Q: A glutamate on one helix of the target, an Mth938-like domain-containing protein from Paracoccaceae, meets both the framework and CDR3 of this nanobody.

The target is: MSLLTEANFGASLPIDGYGPGFFRVAGEVHYGNLWLMADQKGDWGGLDDFAALEALSGQIDLLFVGTGPQLAHLPKPLVDALEARGIMCEPMATPTAARSYNVLLSEGRRVGCALLAMPEKV

The starting binder is: EVQLVESGGGLVQPGRSLTLSCAASGFIDSSDLMGWYRQAPGKQRELVAAIIGSAKIYADSVKGRFTISRDNAKNSIYLQMNSLRPEDTALYYCARLLSLGRPVERVWGQGTQVTVSS

Predicted starting complex, target first:
Amino acid sequence: MSLLTEANFGASLPIDGYGPGFFRVAGEVHYGNLWLMADQKGDWGGLDDFAALEALSGQIDLLFVGTGPQLAHLPKPLVDALEARGIMCEPMATPTAARSYNVLLSEGRRVGCALLAMPEKV
Amino acid sequence: EVQLVESGGGLVQPGRSLTLSCAASGFIDSSDLMGWYRQAPGKQRELVAAIIGSAKIYADSVKGRFTISRDNAKNSIYLQMNSLRPEDTALYYCARLLSLGRPVERVWGQGTQVTVSS
């Protein structure tokens, strides 16, 4: 049995959609790679950018990491840095990460995401 | 497409354990976000536990007592419930969860009743 309902995100920032090279976040377009948490967002430099994610310590328990159109392994230094700060990270394809983030955010969970944008060219 | 069937509910005494099972009729894989919800009389349905990939998420009220797990070979997920309390009494639902932008689609089973009483 399937039920589709409009989720309430309050002040949090859901991902409304995405396309080549961009995301739509709470009605606004963000170009390039993105990190999101609750009511905050920012540019993300990709899998080698630890500094943008270090501020999430104490604010989230789980970070979804969108690795682009297909699942890819996360660099060990990134995983180690997040685990040292008590953040579990879960890699997945960017579309899956965006959707999983929205679901758990809508359930009031302390989750964030860091997403590589989808490729711009066919 | 996916149908979910919960089982394993029953009447148990406080402090005892119970394992809930959820069998899927369609294929589910580790990238599907699966969860257990519960609904007590007069309350809203709440997320108890969720699993996606290696990540497991729990409501604060059940952390340390409940464990969600997944068996891909049996196309099933489970909820091990230890140290049961009367406030755990509820109808428990298995769910497959998908965000479609702002809307969330939830595919539900029929539920299995758990009653914790002396």
């Amino acid at each position: 049995m399937s039920l589709l309902t409009e989720a309430n995100f309050g002040a949090s920032l859901p991902i409304d959609g995405y396309g080549p090279g961009f995301f739509r976040v709470a009605g606004e377009v963000h170009y390039g790679n993105l990190w999101l948490m609750a009511d905050q967002k920012g540019d993300w430099g990709g899998l080698d950018d630890f500094a943008a994610l270090e501020a999430l310590s104490g604010q989230i328990d789980l970070l979804f990491v969108g690795t682009g159109p297909q699942l890819a392994h996360l660099p060990k230094p990134l995983v180690d840095a997040l685990e040292a700060r008590g953040i579990m990270c879960e890699p997945m394809a960017t579309p899956t990460a965006a959707r999983s983030y929205n679901v758990l955010l809508s359930e009031g969970r302390r989750v964030g995401c860091a997403l590589l944008a989808m490729p711009e060219k066919v | 497409e996916v149908q979910l069937v919960e089982s394993g509910g029953g009447l148990v005494q406080p402090g005892r354990s119970l394992t809930l099972s959820c069998a899927a009729s369609g294929f589910i894989d580790s990238s599907d976000l699966m969860g257990w919800y519960r609904q007590a009389p007069g309350k809203q349905r709440e997320l108890v536990a969720a699993i996606i990939g290696s990540a497991k998420i729990y409501a604060d009220s059940v952390k340390g007592r409940f464990t969600i797990s997944r068996d891909n070979a049996k196309n099933s997920i489970y909820l091990q419930m230890n140290s049961l309390r009367p406030e755990d009494t509820a109808l428990y639902y298995c769910a497959r969860l998908l965000s479609l932008g702002r809307p969330v689609e939830r595919v539900w089973g029929q539920g299995t009743q758990v009653t914790v009483s002396s």

What surrounds that glutamate?

A: It is target E107, met by binder Y37, L47 and R106. CDR3 pairs with the target's N-terminal strand, while CDR2 covers target L62, F64 and M92. All structures and binding changes here are computed, not measured.

Q: Binder E105 hydrogen-bonds to target S2, while R106 bonds to target T5 and L3's backbone and salt-bridges E107. Does E105->K + R106->K bind more tightly or more loosely?

A: More tightly, by prediction, so it becomes the working design. K105 rests against S2, and K106 keeps L3 and E107 but loses T5. These contacts don't explain the gain.

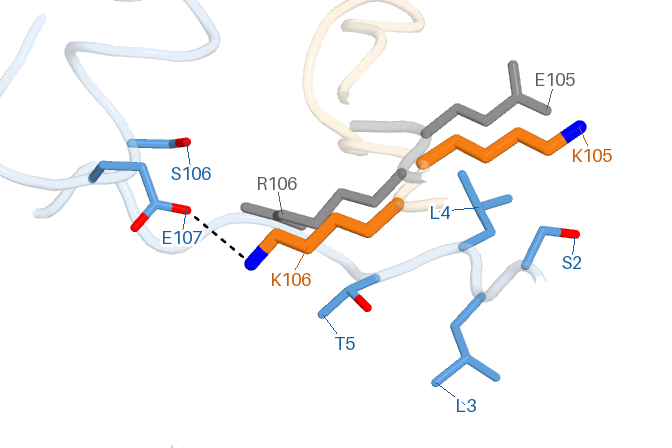
E105->K + R106->K is shown with old side chains gray, new ones orange, and target residues including S2, L3, T5 and E107 blue. Only one of the repeated predictions is pictured each time, with dashes for its possible hydrogen bonds; the discussion ignores those that don't recur across predictions.

Q: Binder S54 hydrogen-bonds to target E90 through backbone and side chain. Does S54->R enhance binding?

A: Predicted binding is essentially unaltered, and serine stays. Arginine keeps only the backbone bond, suggesting the hydroxyl is dispensable.

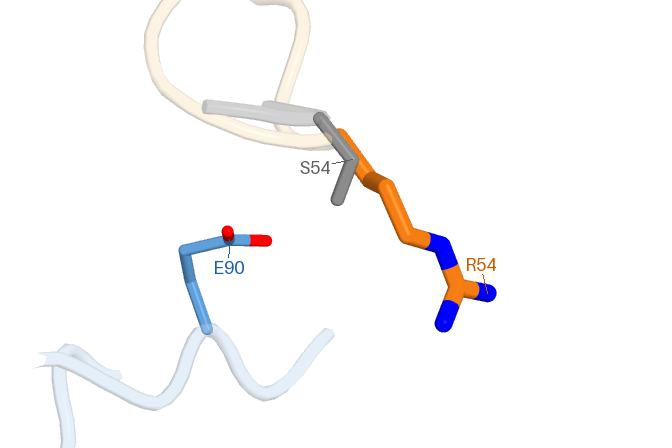
S54->R appears beside target E90.

Q: Binder L33, in CDR1, lies against target S100, V103 and L104, and K106 holds L3 and E107. Assuming L33->F + K106->R, does binding drop?

A: Yes, it is predicted to drop. The binder docks differently, with F33 on target F64 and L104, and R106 at C89 and E90. The larger ring may fit the helix poorly, though neither edit is isolated.

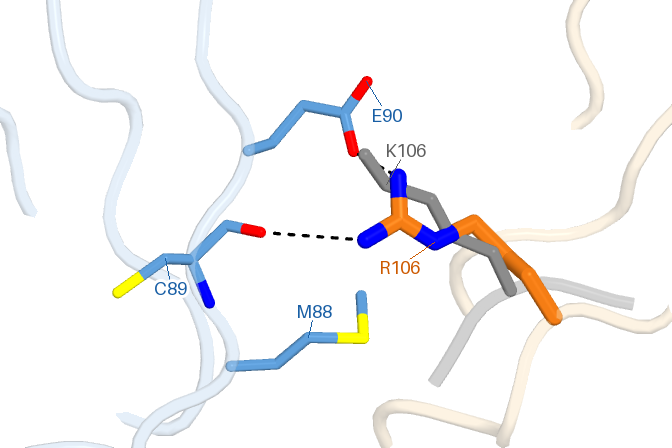
K106->R appears near target C89 and E90, with the old binder laid onto the new pose.

Q: Binder V104 and K106 pair backbones with target T5 and L3. Is V104->G + K106->G tighter or looser?

A: Far looser in the prediction, with no reliable docking. Glycines may leave this stretch too flexible to pair, and the charge facing E107 disappears.

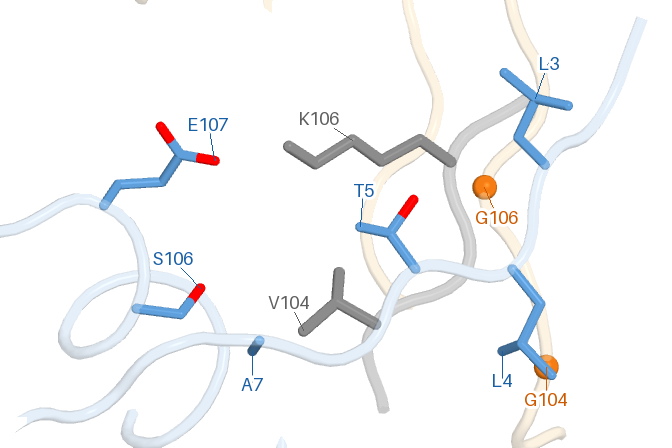
V104->G + K106->G is overlaid on the earlier pose near target L3, T5 and E107.

Q: Binder L98, in CDR3, only grazes target V103. Is binding enhanced by L98->T?

A: No, predicted binding is greatly diminished in this working design, and no convincing pose emerges. So faint a contact doesn't explain that.

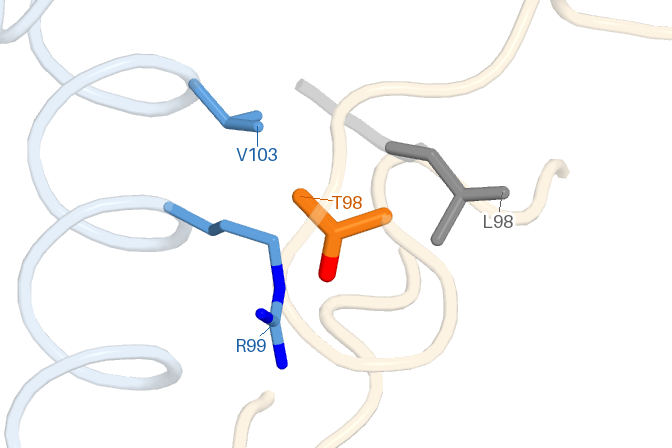
L98->T is overlaid on the earlier pose near target R99 and V103.

Q: Binder L33 touches the helix around target V103, and G101's backbone bonds to target N102. Would L33->W + G101->E lower binding?

A: Yes, a steep fall is predicted, with placement uncertain. Tryptophan may crowd the helix, or the loop may need glycine's flexibility.

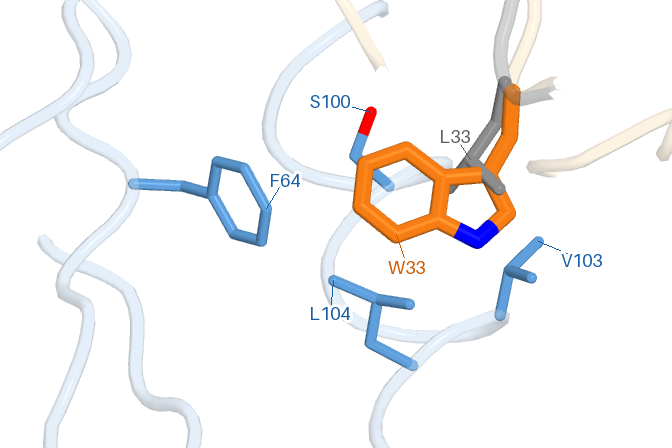
L33->W is overlaid on the earlier pose near target F64, S100, V103 and L104.

Q: Binder I57, in CDR2, nestles against target L62, L104 and R109. Does I57->G tighten or loosen binding?

A: It loosens predicted binding greatly, leaving no dependable pose. Removing the side chain probably opens a gap in a hydrophobic patch.

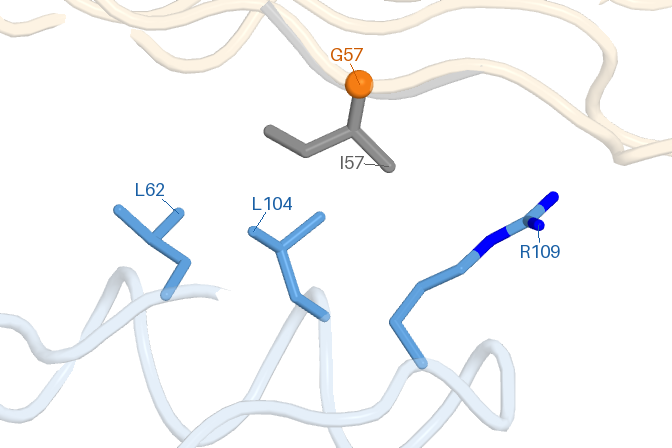
I57->G is overlaid on the earlier pose near target L62, L104 and R109.

Q: Binder S31, in CDR1, brushes target T96, while K106 holds L3 and E107. Does S31->L + K106->V enhance binding?

A: No, modelled binding is much diminished. The pose shifts, L31 skims target L71, V106 finds no lasting partner, and binder S99 loses R99 and N102. Losing the salt bridge may contribute.

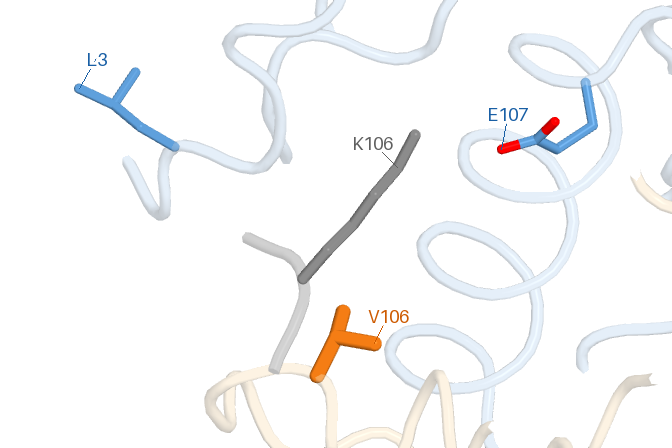
K106->V appears with target L3 and E107.

Q: Binder S99, in CDR3, touches target R99 and hydrogen-bonds to N102. Given S99->T, is a drop expected?

A: Yes, a large one is predicted, without a trustworthy pose. Threonine retains a hydroxyl, so its added methyl may crowd the site or strain the loop.

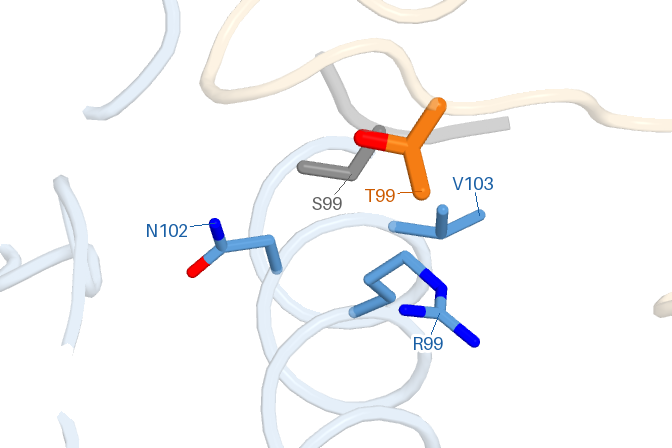
S99->T appears with target R99, N102 and V103.

Q: Binder R102 lies against target F9 and salt-bridges D16. Is R102->N tighter or looser?

A: Much looser, as modelled. Asparagine keeps F9 and bonds to target A7's backbone, but the salt bridge goes, as does binder G101's bond to target N102. Reaching D16 probably takes a long, positive side chain.

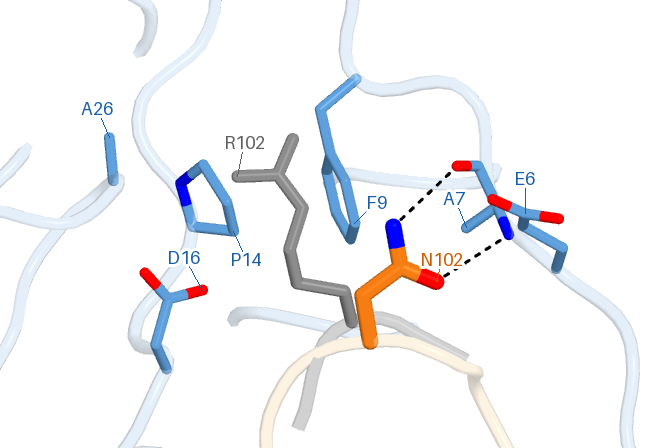
R102->N appears with target A7, F9 and D16.

Q: The backbones of binder G101 and V104 bond to target N102 and T5. Does G101->T + V104->W improve binding?

A: No, computed binding is sharply diminished, and the docking is unresolved. Either added bulk could disrupt CDR3's fit.

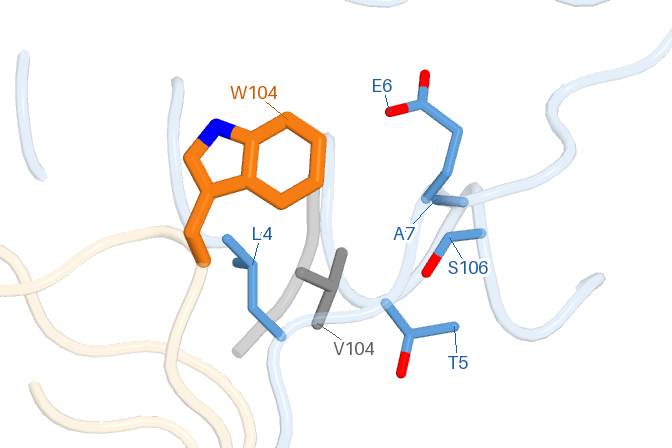
V104->W is overlaid on the earlier pose near target T5, A7 and S106.

Q: Binder L97 leans on target V103. Suppose L97->I is introduced: does binding fall?

A: Yes, it is predicted to fall steeply, with no clear pose. The residues are equal in size, so branching next to the backbone is the likely problem.

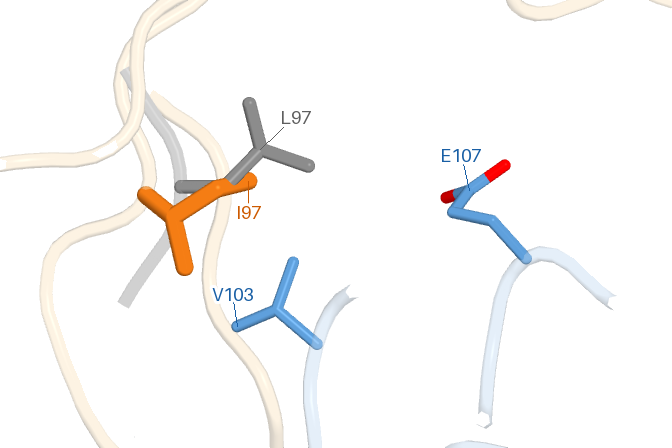
L97->I is overlaid on the earlier pose near target V103 and E107.

Q: Binder A55, in CDR2, sits against target L62 and E90. Does A55->F hold more tightly or more loosely?

A: Far more loosely, by prediction, and it cannot be placed reliably. A space suited to a methyl probably cannot take a ring.

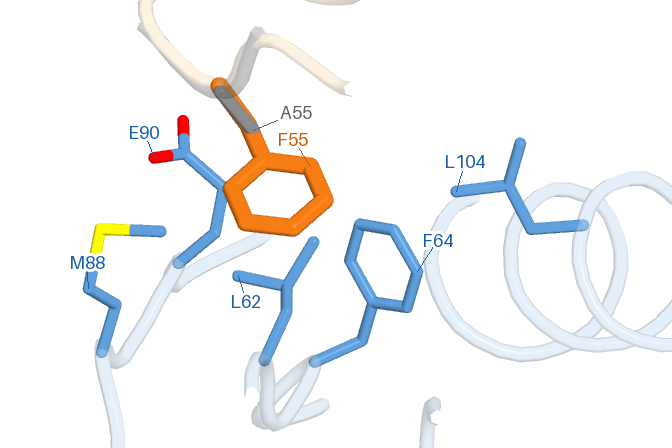
A55->F is overlaid on the earlier pose near target L62, F64 and E90.

Q: Binder S54 bonds to target E90, and Y58 just reaches target R109. Is binding enhanced by S54->A + Y58->H?

A: It is predicted to be essentially unaltered, so neither edit is kept. A54 retains the backbone bond to E90, and H58's backbone bonds to R109. Again, serine's hydroxyl seems optional.

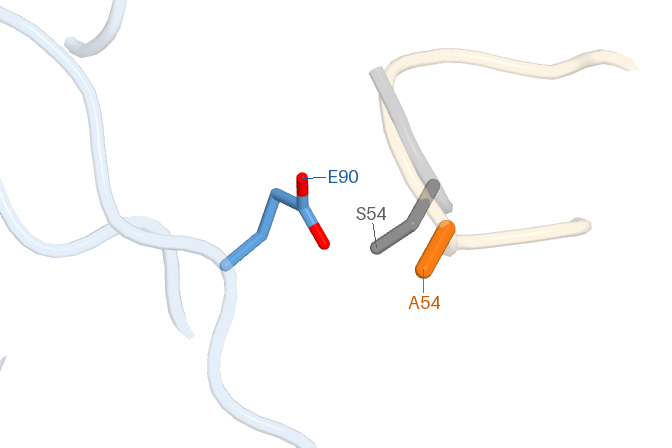
S54->A appears beside target E90.

Q: Binder P103 rests on target L4, and K106 holds L3 and E107. With P103->V + K106->R, does binding drop?

A: No, it is predicted to rise, and this variant becomes the working design. The valine touches L4 and T5, and R106 keeps lysine's partners. Binder R102 gains backbone pairing with target A7, although binder S99 loses contacts. Valine may suit an extended strand better than proline, but the credit cannot be separated.

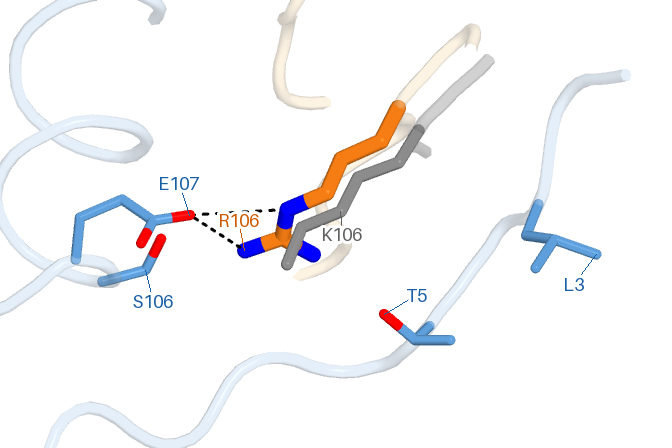
K106->R appears with target L3, T5 and E107.

Q: Binder V104 pairs with target T5 and touches A7. Is V104->I tighter or looser?

A: Tighter in the prediction, and it is carried forward. Isoleucine keeps the T5 pairing and reaches target V103 and S106, so its extra carbon probably fills space beside the helix.

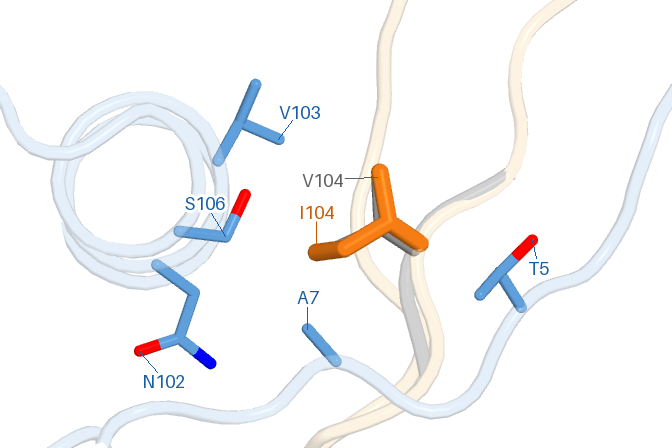
V104->I appears with target T5, A7, V103 and S106.

Q: Binder L98 still grazes target V103. Does L98->T enhance binding in this working design?

A: Yes, predicted binding is enhanced, and the edit is kept. Threonine only brushes target R99 and V103, which explains little. The same edit was very costly earlier, so the intervening CDR3 edits may have changed what the loop accommodates.

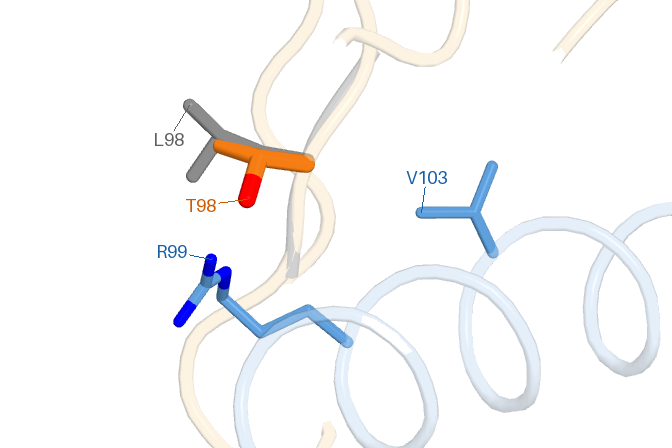
L98->T appears with target R99 and V103.

Q: Binder G53 lightly touches target E90, and G101's backbone bonds to target N102. Assuming G53->I + G101->I, does binding decline?

A: Yes, a large decline is predicted. I53 meets target E90 and M92, and I101 adds D16 and Y18, but binder S54 and S99 lose hydrogen bonds to E90 and R99. The added bulk may distort either loop.

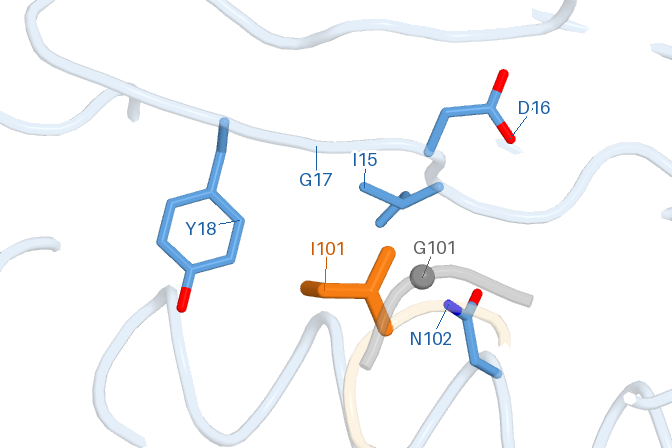
G101->I appears with target D16, Y18 and N102.

Q: Binder S99 now hydrogen-bonds to the backbone of target R99. Does S99->V bind more tightly or more loosely?

A: Far more loosely, as computed. Valine touches target R99, N102 and V103 but has no hydroxyl, and binder G101 loses its bond to N102. As with threonine, branching probably displaces the loop.

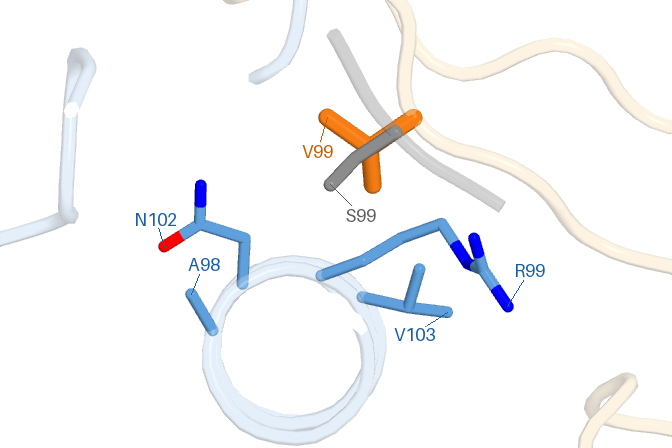
S99->V appears with target R99, N102 and V103.

Q: Which design comes out best overall?

A: The one carrying L98->T + P103->V + V104->I + E105->K, with binder R106 restored. It is predicted to bind far better than the start, with a confidently modelled interface.

Its sequence is: EVQLVESGGGLVQPGRSLTLSCAASGFIDSSDLMGWYRQAPGKQRELVAAIIGSAKIYADSVKGRFTISRDNAKNSIYLQMNSLRPEDTALYYCARLTSLGRVIKRVWGQGTQVTVSS

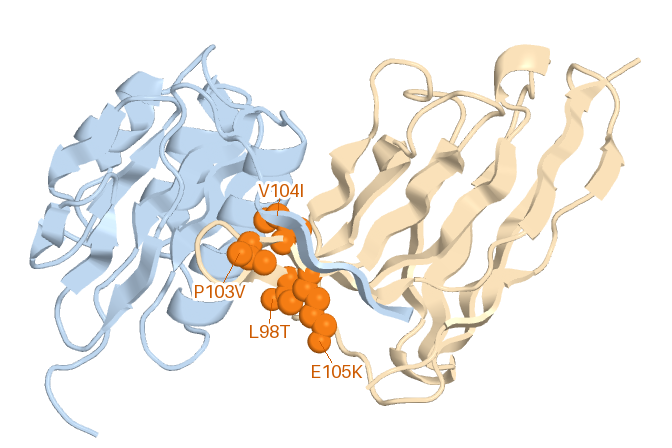
The final complex shows the target pale blue, the binder pale orange, and side chains that differ from the start as orange spheres.

Q: What does this target want from a binder?

A: The predictions favor a CDR3 that pairs backbones with target L3, T5 and A7, carrying medium hydrophobic side chains at binder 103 and 104. They favor positive residues at binder 102 and 106, facing target D16 and E107, and aliphatic packing from binder L33, I57 and L97 around target L62, V103 and L104.

Binder 54 is tolerant, and threonine at 98 helps only in the later CDR3 setting. The predictions argue against bulk at binder 55 and branching next to the backbone at 97 or 99. Less certainly, since those edits came paired, they disfavor aromatics at 33 or 104, glycines in the pairing strand, and replacing G53 or G101.